Client: The surface this binder covers combines a loop, a short strand and the tyrosine-bearing helix at the end of the target, a formylmethanofuran dehydrogenase sequence from unclassified Candidatus Bathyarchaeota.

Target: MIVHGDVGNEAGCYMRGGTIKIHGDAGEFAGIHMQGGEILIMGNSHGRPGASMVKGKIAICGHVSSVLPTFTIEDLREKVKICGERIEGQFYLFEGDHAEGGSGRLYISRDRNPQLRSYERYL

Starting 64-residue minibinder: PRAYEVLLDGRKRIAVRQGKNGFVIYNPEDESDYEMYDLVYIDDDNIYIVKDGVEKKARILRRR

In silico complex, binder last:
Amino acid sequence: MIVHGDVGNEAGCYMRGGTIKIHGDAGEFAGIHMQGGEILIMGNSHGRPGASMVKGKIAICGHVSSVLPTFTIEDLREKVKICGERIEGQFYLFEGDHAEGGSGRLYISRDRNPQLRSYERYL
Amino acid sequence: PRAYEVLLDGRKRIAVRQGKNGFVIYNPEDESDYEMYDLVYIDDDNIYIVKDGVEKKARILRRR
């Protein structure tokens, strides 16, 4: 699935597999209840991506309004492979949602999110 | 354990471990209400943390 513009809240809600590529911005709760599959957001996102996710992968190339405290910082990567694409650049890798016992992967652009640099001391 | 129920500043909170030397401690009733702390030390009863030079003690109520 390819969206050439923006999406609202809860993009990919309850997603179990497949891919969603969003060229624009996303609202709040991208990937909420996600159980598998991949979501790529080329633009910005409002807060709380991956809420209640169990598995799957989300990448946000722009700014994100907030990251849930139930996600843990795991790594800083030099690229992400998602939706059949290889995206170059530094991405924080978070794991969650631990409130659900989840092991989903949330990649967030480092350069677009200076407010997240406080997490780097815990890597 | 990765997470703890704690009493911090008289309030029940959830403390989520961030790597070896940090915690994010949040209000379970409002997940936007959270703070990041550096870990000093943990014992059986407490998590000893610091933020902006201020030392605090979070009493462990339950391990998750």

How do they meet?

Consultant: The binder lays its strands across the target's P69 in the loop and Y119 and Y122 in the helix, with salt bridges on either side. Every structure and outcome here is computed, and none comes from an experiment.

Client: What does G19I+E31M do? The binder's G19, in its second strand, only grazes target Y122, while its loop residue E31 rests on target L68 and P69.

Consultant: Predicted binding is essentially unchanged, so the starting design stays. I19 reaches target E74 and M31 adds target T70, but binder Q18 loses its hydrogen bonds to the target backbone. Gains and losses may cancel.

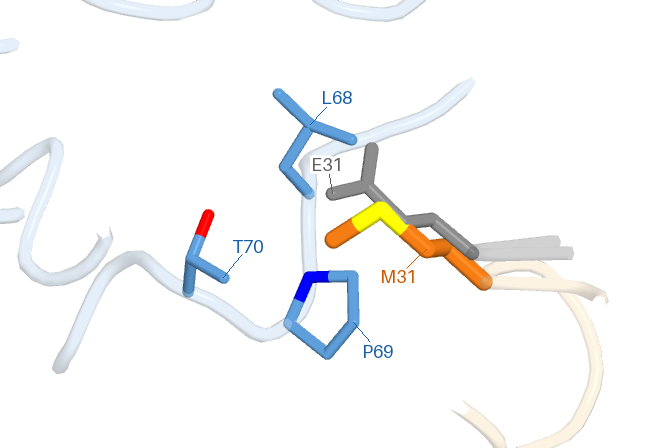
E31M beside target L68, P69 and T70, with the old side chain gray, the new one orange and target residues blue. The close-ups each come from a single predicted structure, whose polar contacts are dashed; only those that persist from model to model count as bonds in the text.

Client: And V24S+Y34L+D38H? Binder V24, in the third strand, and Y34, in the fourth, touch target P69. Binder D38 forms a salt bridge with target R121 and hydrogen-bonds to Y122.

Consultant: That design is predicted to bind more weakly. L34 still meets the proline, S24 hardly does, and H38 touches the arginine without a salt bridge. Thinner nonpolar cover and the lost charge pair could both contribute.

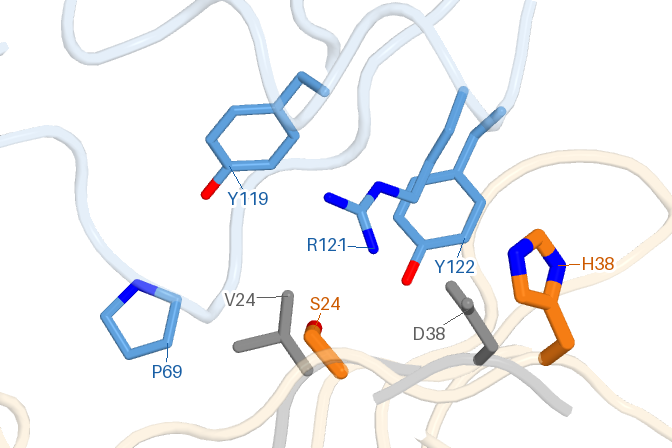
D38H and V24S with target P69, Y119, R121 and Y122.

Client: What about G19R alone, replacing the glycine that brushes target Y122?

Consultant: It is computed to be about neutral. R19 lies against target E74 without forming a salt bridge, and binder K20 meets target Y122 and L123. Hydrogen bonds lost by binder Q18 and D38 may offset that.

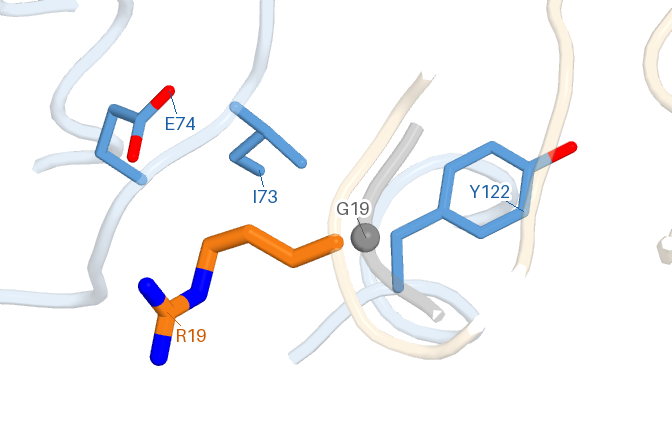
G19R with target I73, E74 and Y122.

Client: G22L+V24M changes two third-strand residues, one just reaching target Y122 and the other sitting on P69. What happens?

Consultant: The design is far less likely to bind, by the model, and has no dependable placement on the target. The longer side chains may crowd the interface, or the strand may need glycine's flexibility.

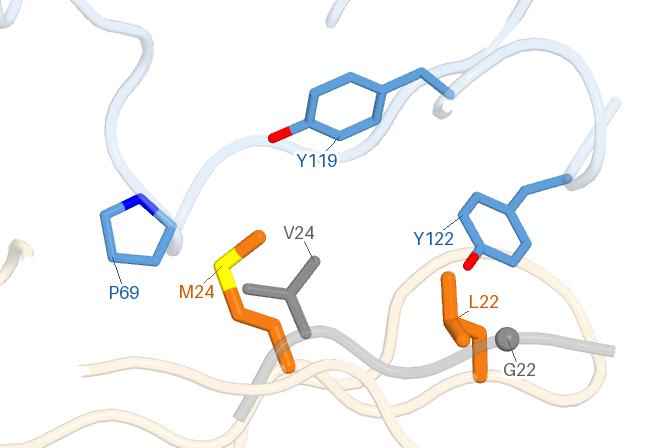
V24M and G22L near target P69, Y119 and Y122.

Client: How about R2K+V24I+Y34F? Binder R2, in a loop, pairs with target E74 and E95, hydrogen-bonds to T72 and touches H98. The other two lie on target P69.

Consultant: Together they are predicted to stabilize the complex, and this becomes the best design so far. K2 keeps only the salt bridges, F34 stays on the proline, and I24 spans target P69 and Y119, a contact binder Q18 gives up. Fuller nonpolar packing is a plausible reason, though no single substitution can take the credit.

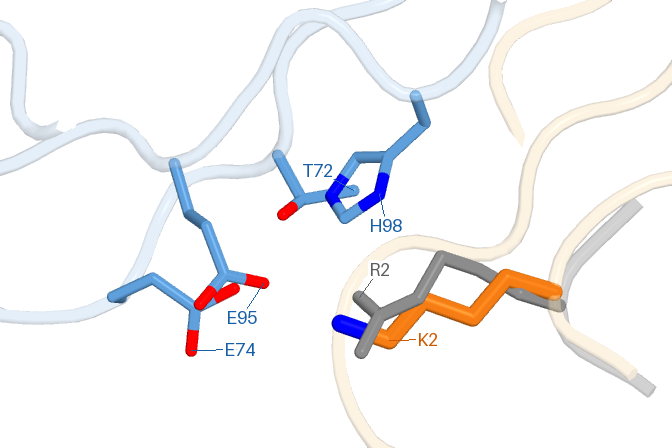
R2K with target T72, E74, E95 and H98.

Client: From there, what of K2R+Q18R+D38K? Binder K2 pairs with target E74 and E95, and binder D38 with target R121. Binder Q18, in the second strand, hydrogen-bonds to the backbone of target F71 and I73 and touches T72 and Y122.

Consultant: This is computed to be strongly unfavorable, leaving no reliable bound arrangement. Added positive charge near target R121 may be repelled.

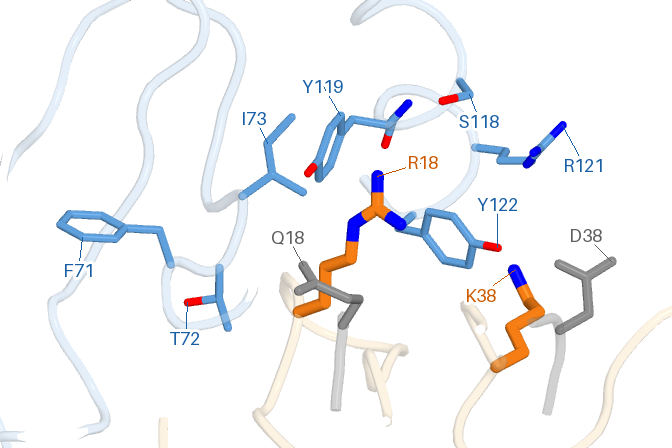
Q18R and D38K with target F71, I73, R121 and Y122.

Client: Q18L+E31D+D38N alters that same glutamine and aspartate, plus the glutamate on target L68 and P69. How does it fare?

Consultant: Modelled binding holds level, and the substitutions are not kept. L18 lies on target Y119 and Y122, D31 pairs with target R48, and N38 retains the hydrogen bond to target Y122. New hydrogen bonds from the binder's backbone to target T72 and Y122 may compensate for the lost polar contacts.

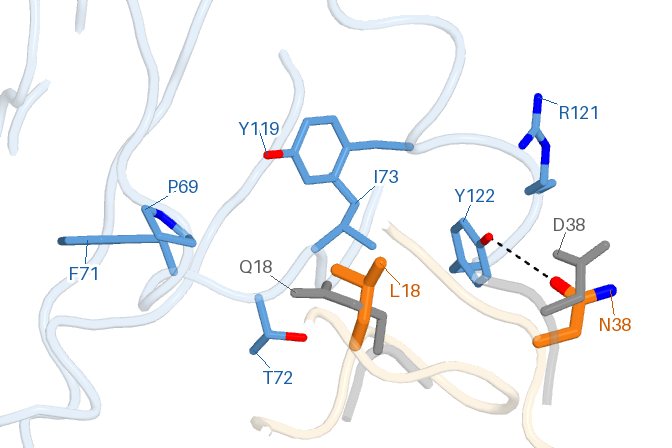
Q18L and D38N with target T72, Y119, R121 and Y122.

Client: And I24V+F34G, where both old residues cover target P69 and the isoleucine also reaches Y119?

Consultant: The pair is predicted to destabilize the complex. V24 keeps only the proline, G34 has no lasting contact, and binder E31 leaves target L68 and P69 for R48. Uncovering that nonpolar loop is the likely cost.

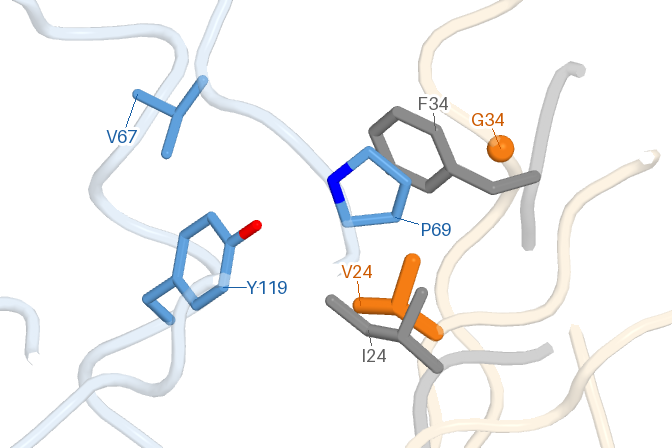
I24V and F34G with target V67, P69 and Y119.

Client: What about Q18A+I24L+E31N? These replace the glutamine bonded to the target backbone, the isoleucine on target P69 and Y119, and the glutamate on target L68 and P69.

Consultant: By the model, binding becomes much less likely. No trustworthy structure emerges, so contacts cannot show which substitution matters.

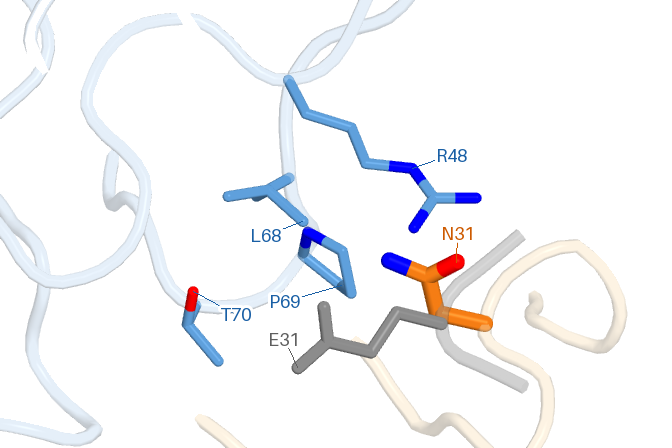
E31N laid onto the earlier design's pose, with target R48, L68, P69 and T70.

Client: Q18V+D38L again changes the partners of the target's F71 and I73 backbone and of its R121. What is the result?

Consultant: Predicted binding is far weaker, with the binder's position unresolved. Neither new side chain can hydrogen-bond, whereas the tolerated design with L18 and N38 keeps one polar group. Losing both may be too much.

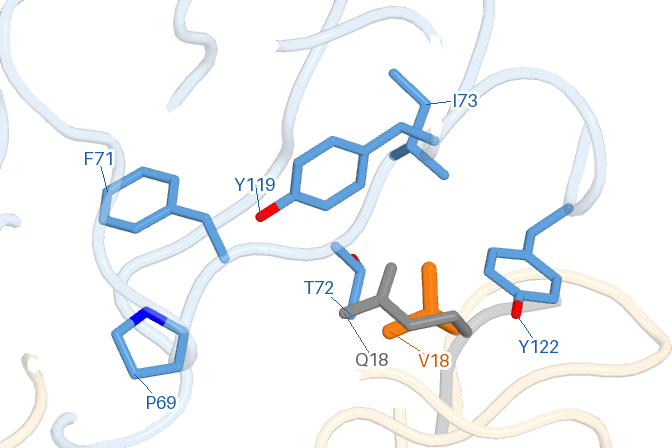
Q18V laid onto the earlier design's pose, with target F71, T72, I73 and Y122.

Client: How does K2R+E31K+M36R do? Binder K2 pairs with target E74 and E95, and binder E31 lies on target L68 and P69. Binder M36, in the fourth strand, nestles against target S118, Y119 and Y122.

Consultant: It is predicted to destabilize the complex severely, and no definite interface remains. Possibly an arginine fits poorly against the helix, or K31 is repelled by target R48.

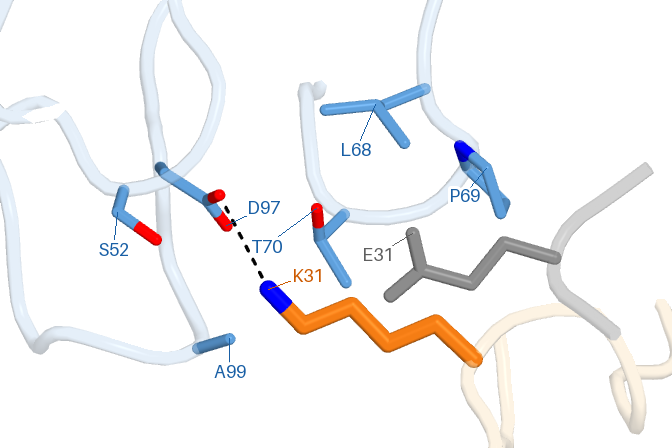
E31K with target L68, P69, T70 and D97.

Client: And Q18L+M36Y+Y37V? Besides the glutamine on the target backbone and the methionine on the helix, this changes binder Y37, whose backbone hydrogen-bonds to target Y122.

Consultant: The combination is computed to be highly unfavorable, without a credible docked structure. Since L18 is tolerated in another design, suspicion falls on the other two. A rigid ring may not fit where flexible methionine does.

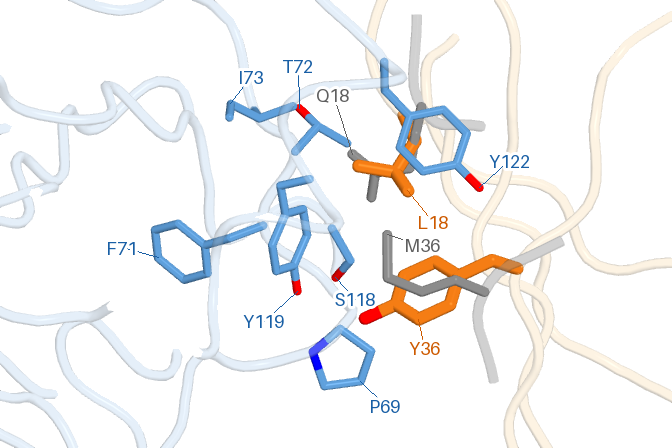
Q18L and M36Y with target F71, I73, S118, Y119 and Y122.

Client: What does K2H+V16G do? The lysine pairs with target E74 and E95, and the second-strand valine only skims target P69 and T72.

Consultant: The design is predicted to bind much more weakly. H2 makes no persistent contact, and G16 scarcely reaches target P69. Mostly neutral histidine is a poor partner for glutamates, and glycine may also loosen the binder's sheet.

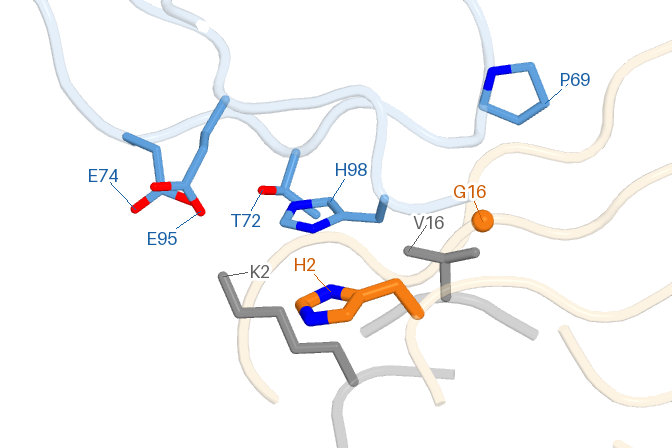
K2H and V16G with target P69, T72, E74 and E95.

Client: What of Y26W+F34N? The third-strand tyrosine covers target P69 and T70, and the phenylalanine shares that proline.

Consultant: A large destabilization of the complex is predicted. W26 keeps both contacts, but N34 falls away from the target. Aromatic rings stack well on proline, so losing one probably hurts, though tryptophan's bulk may contribute.

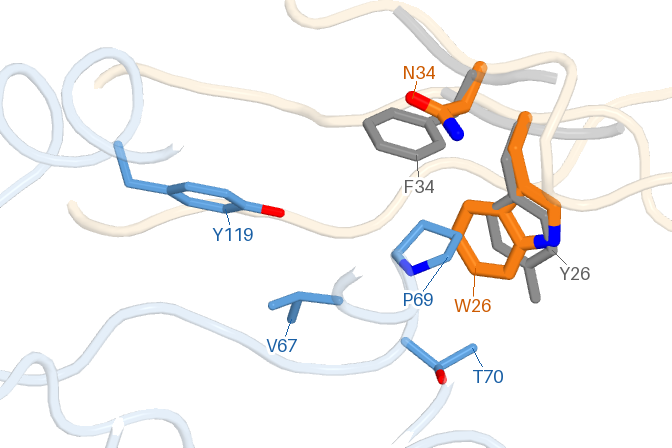
Y26W and F34N with target V67, P69, T70 and Y119.

Client: And G19R+E31Y, at the glycine grazing target Y122 and the glutamate on target L68 and P69?

Consultant: This is predicted to bind more tightly and becomes the best design so far. Y31 covers target L68, P69 and T70, and R19 meets target E74. Binder K20 gains target Y122 and L123, and the backbone of binder F23 hydrogen-bonds to that tyrosine, while binder Q18 and D38 lose their hydrogen bonds. G19R alone is neutral in the starting design, which hints that the ring on the nonpolar loop helps, but the two may act together.

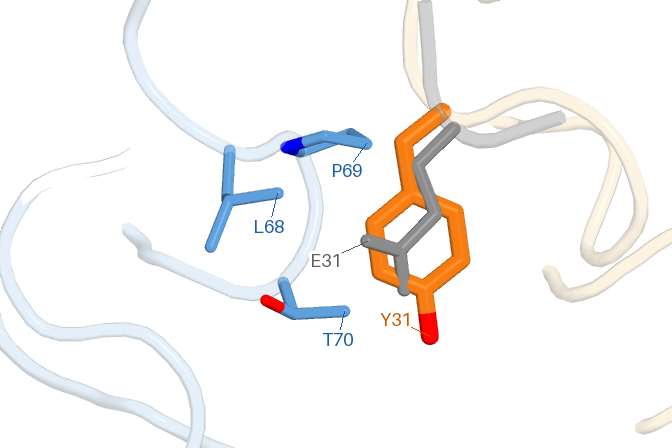
E31Y with target L68, P69 and T70.

Client: On that design, how about Y31V+M36W+Y37V? Binder Y31 covers the target loop, binder M36 touches target S118, Y119, R121 and Y122, and binder Y37 bonds to target Y122 through its backbone.

Consultant: The model makes it far less likely to bind and gives no firm placement. This echoes the other design with a ring at binder position 36, but both carry Y37V, so crowding at the helix remains a guess.

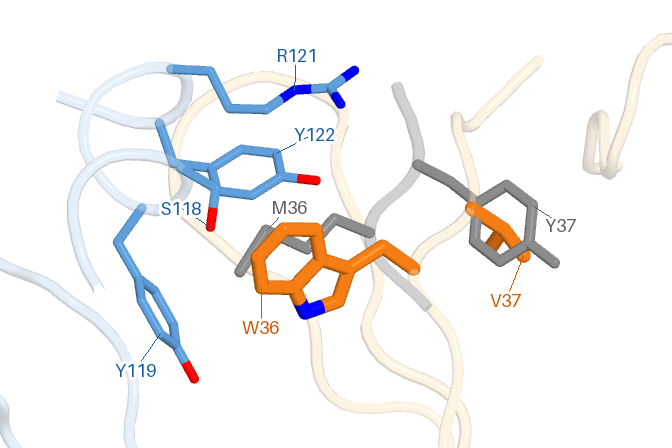
M36W and Y37V with target S118, Y119, R121 and Y122.

Client: What about A3I? This first-strand alanine has no regular contact with the target.

Consultant: The substitution is computed to be favorable and joins the best design so far. I3 and binder P1 now rest on target H98, while binder K2 leaves that histidine and binder Y31 leaves target T70. The larger nonpolar side chain probably covers a ring that alanine cannot reach.

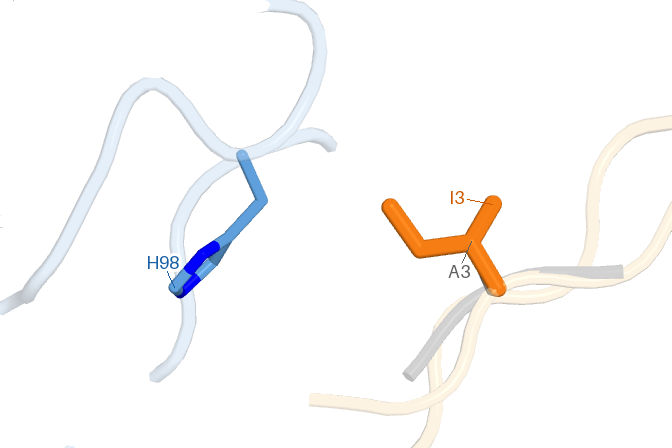
A3I with target H98.

Client: And R19N+F34Y, with the arginine lying against target E74 and the phenylalanine on target P69?

Consultant: Weaker binding is predicted, so neither is kept. N19 hydrogen-bonds to target E74 and the I73 backbone, Y34 stays on the proline, and binder K2 replaces P1 on target H98. These contacts do not readily explain the decline.

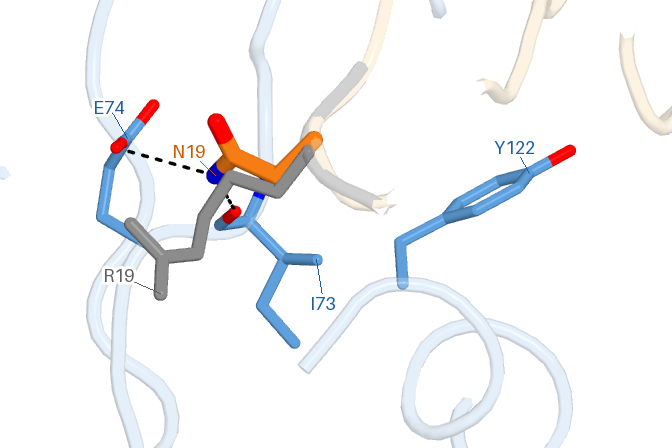
R19N with target I73, E74 and Y122.

Client: Which design is best overall?

Consultant: The one carrying R2K+A3I+G19R+V24I+E31Y+Y34F, which is predicted to bind much more tightly than the start, with a confidently modelled interface.

Its sequence: PKIYEVLLDGRKRIAVRQRKNGFIIYNPEDYSDFEMYDLVYIDDDNIYIVKDGVEKKARILRRR

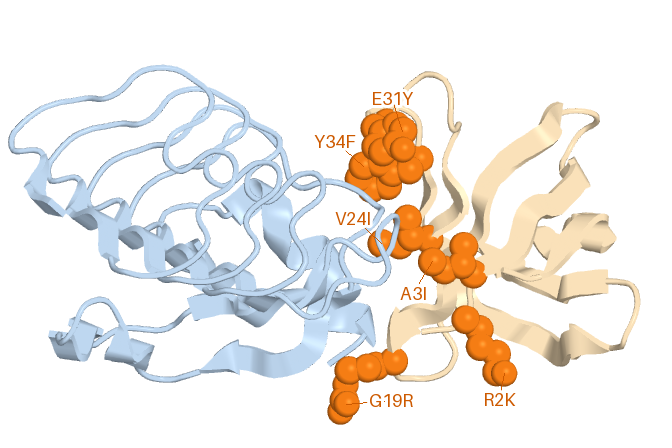
The whole final complex, with the target pale blue, the binder pale orange and side chains that differ from the start as orange spheres.

Client: So what does this target want from a binder?

Consultant: The predictions favor nonpolar cover around target P69, from aromatic rings at binder positions 26, 31 and 34 and an isoleucine at 24 that also reaches the helix tyrosines. Along that helix they favor flexible binder M36, acidic D38 opposite target R121, and backbone hydrogen bonds from binder F23 and Y37 to target Y122. At the edge, nonpolar binder I3 covers target H98, and long R19 lies against target E74.

They disfavor designs with a small or polar residue at binder position 34, a ring or charge at 36, lysine or leucine at 38, or glycine at 16, though each appears only alongside other substitutions. Extra hydrogen bonds do not ensure tighter predicted binding here, and the gains come with broader nonpolar packing.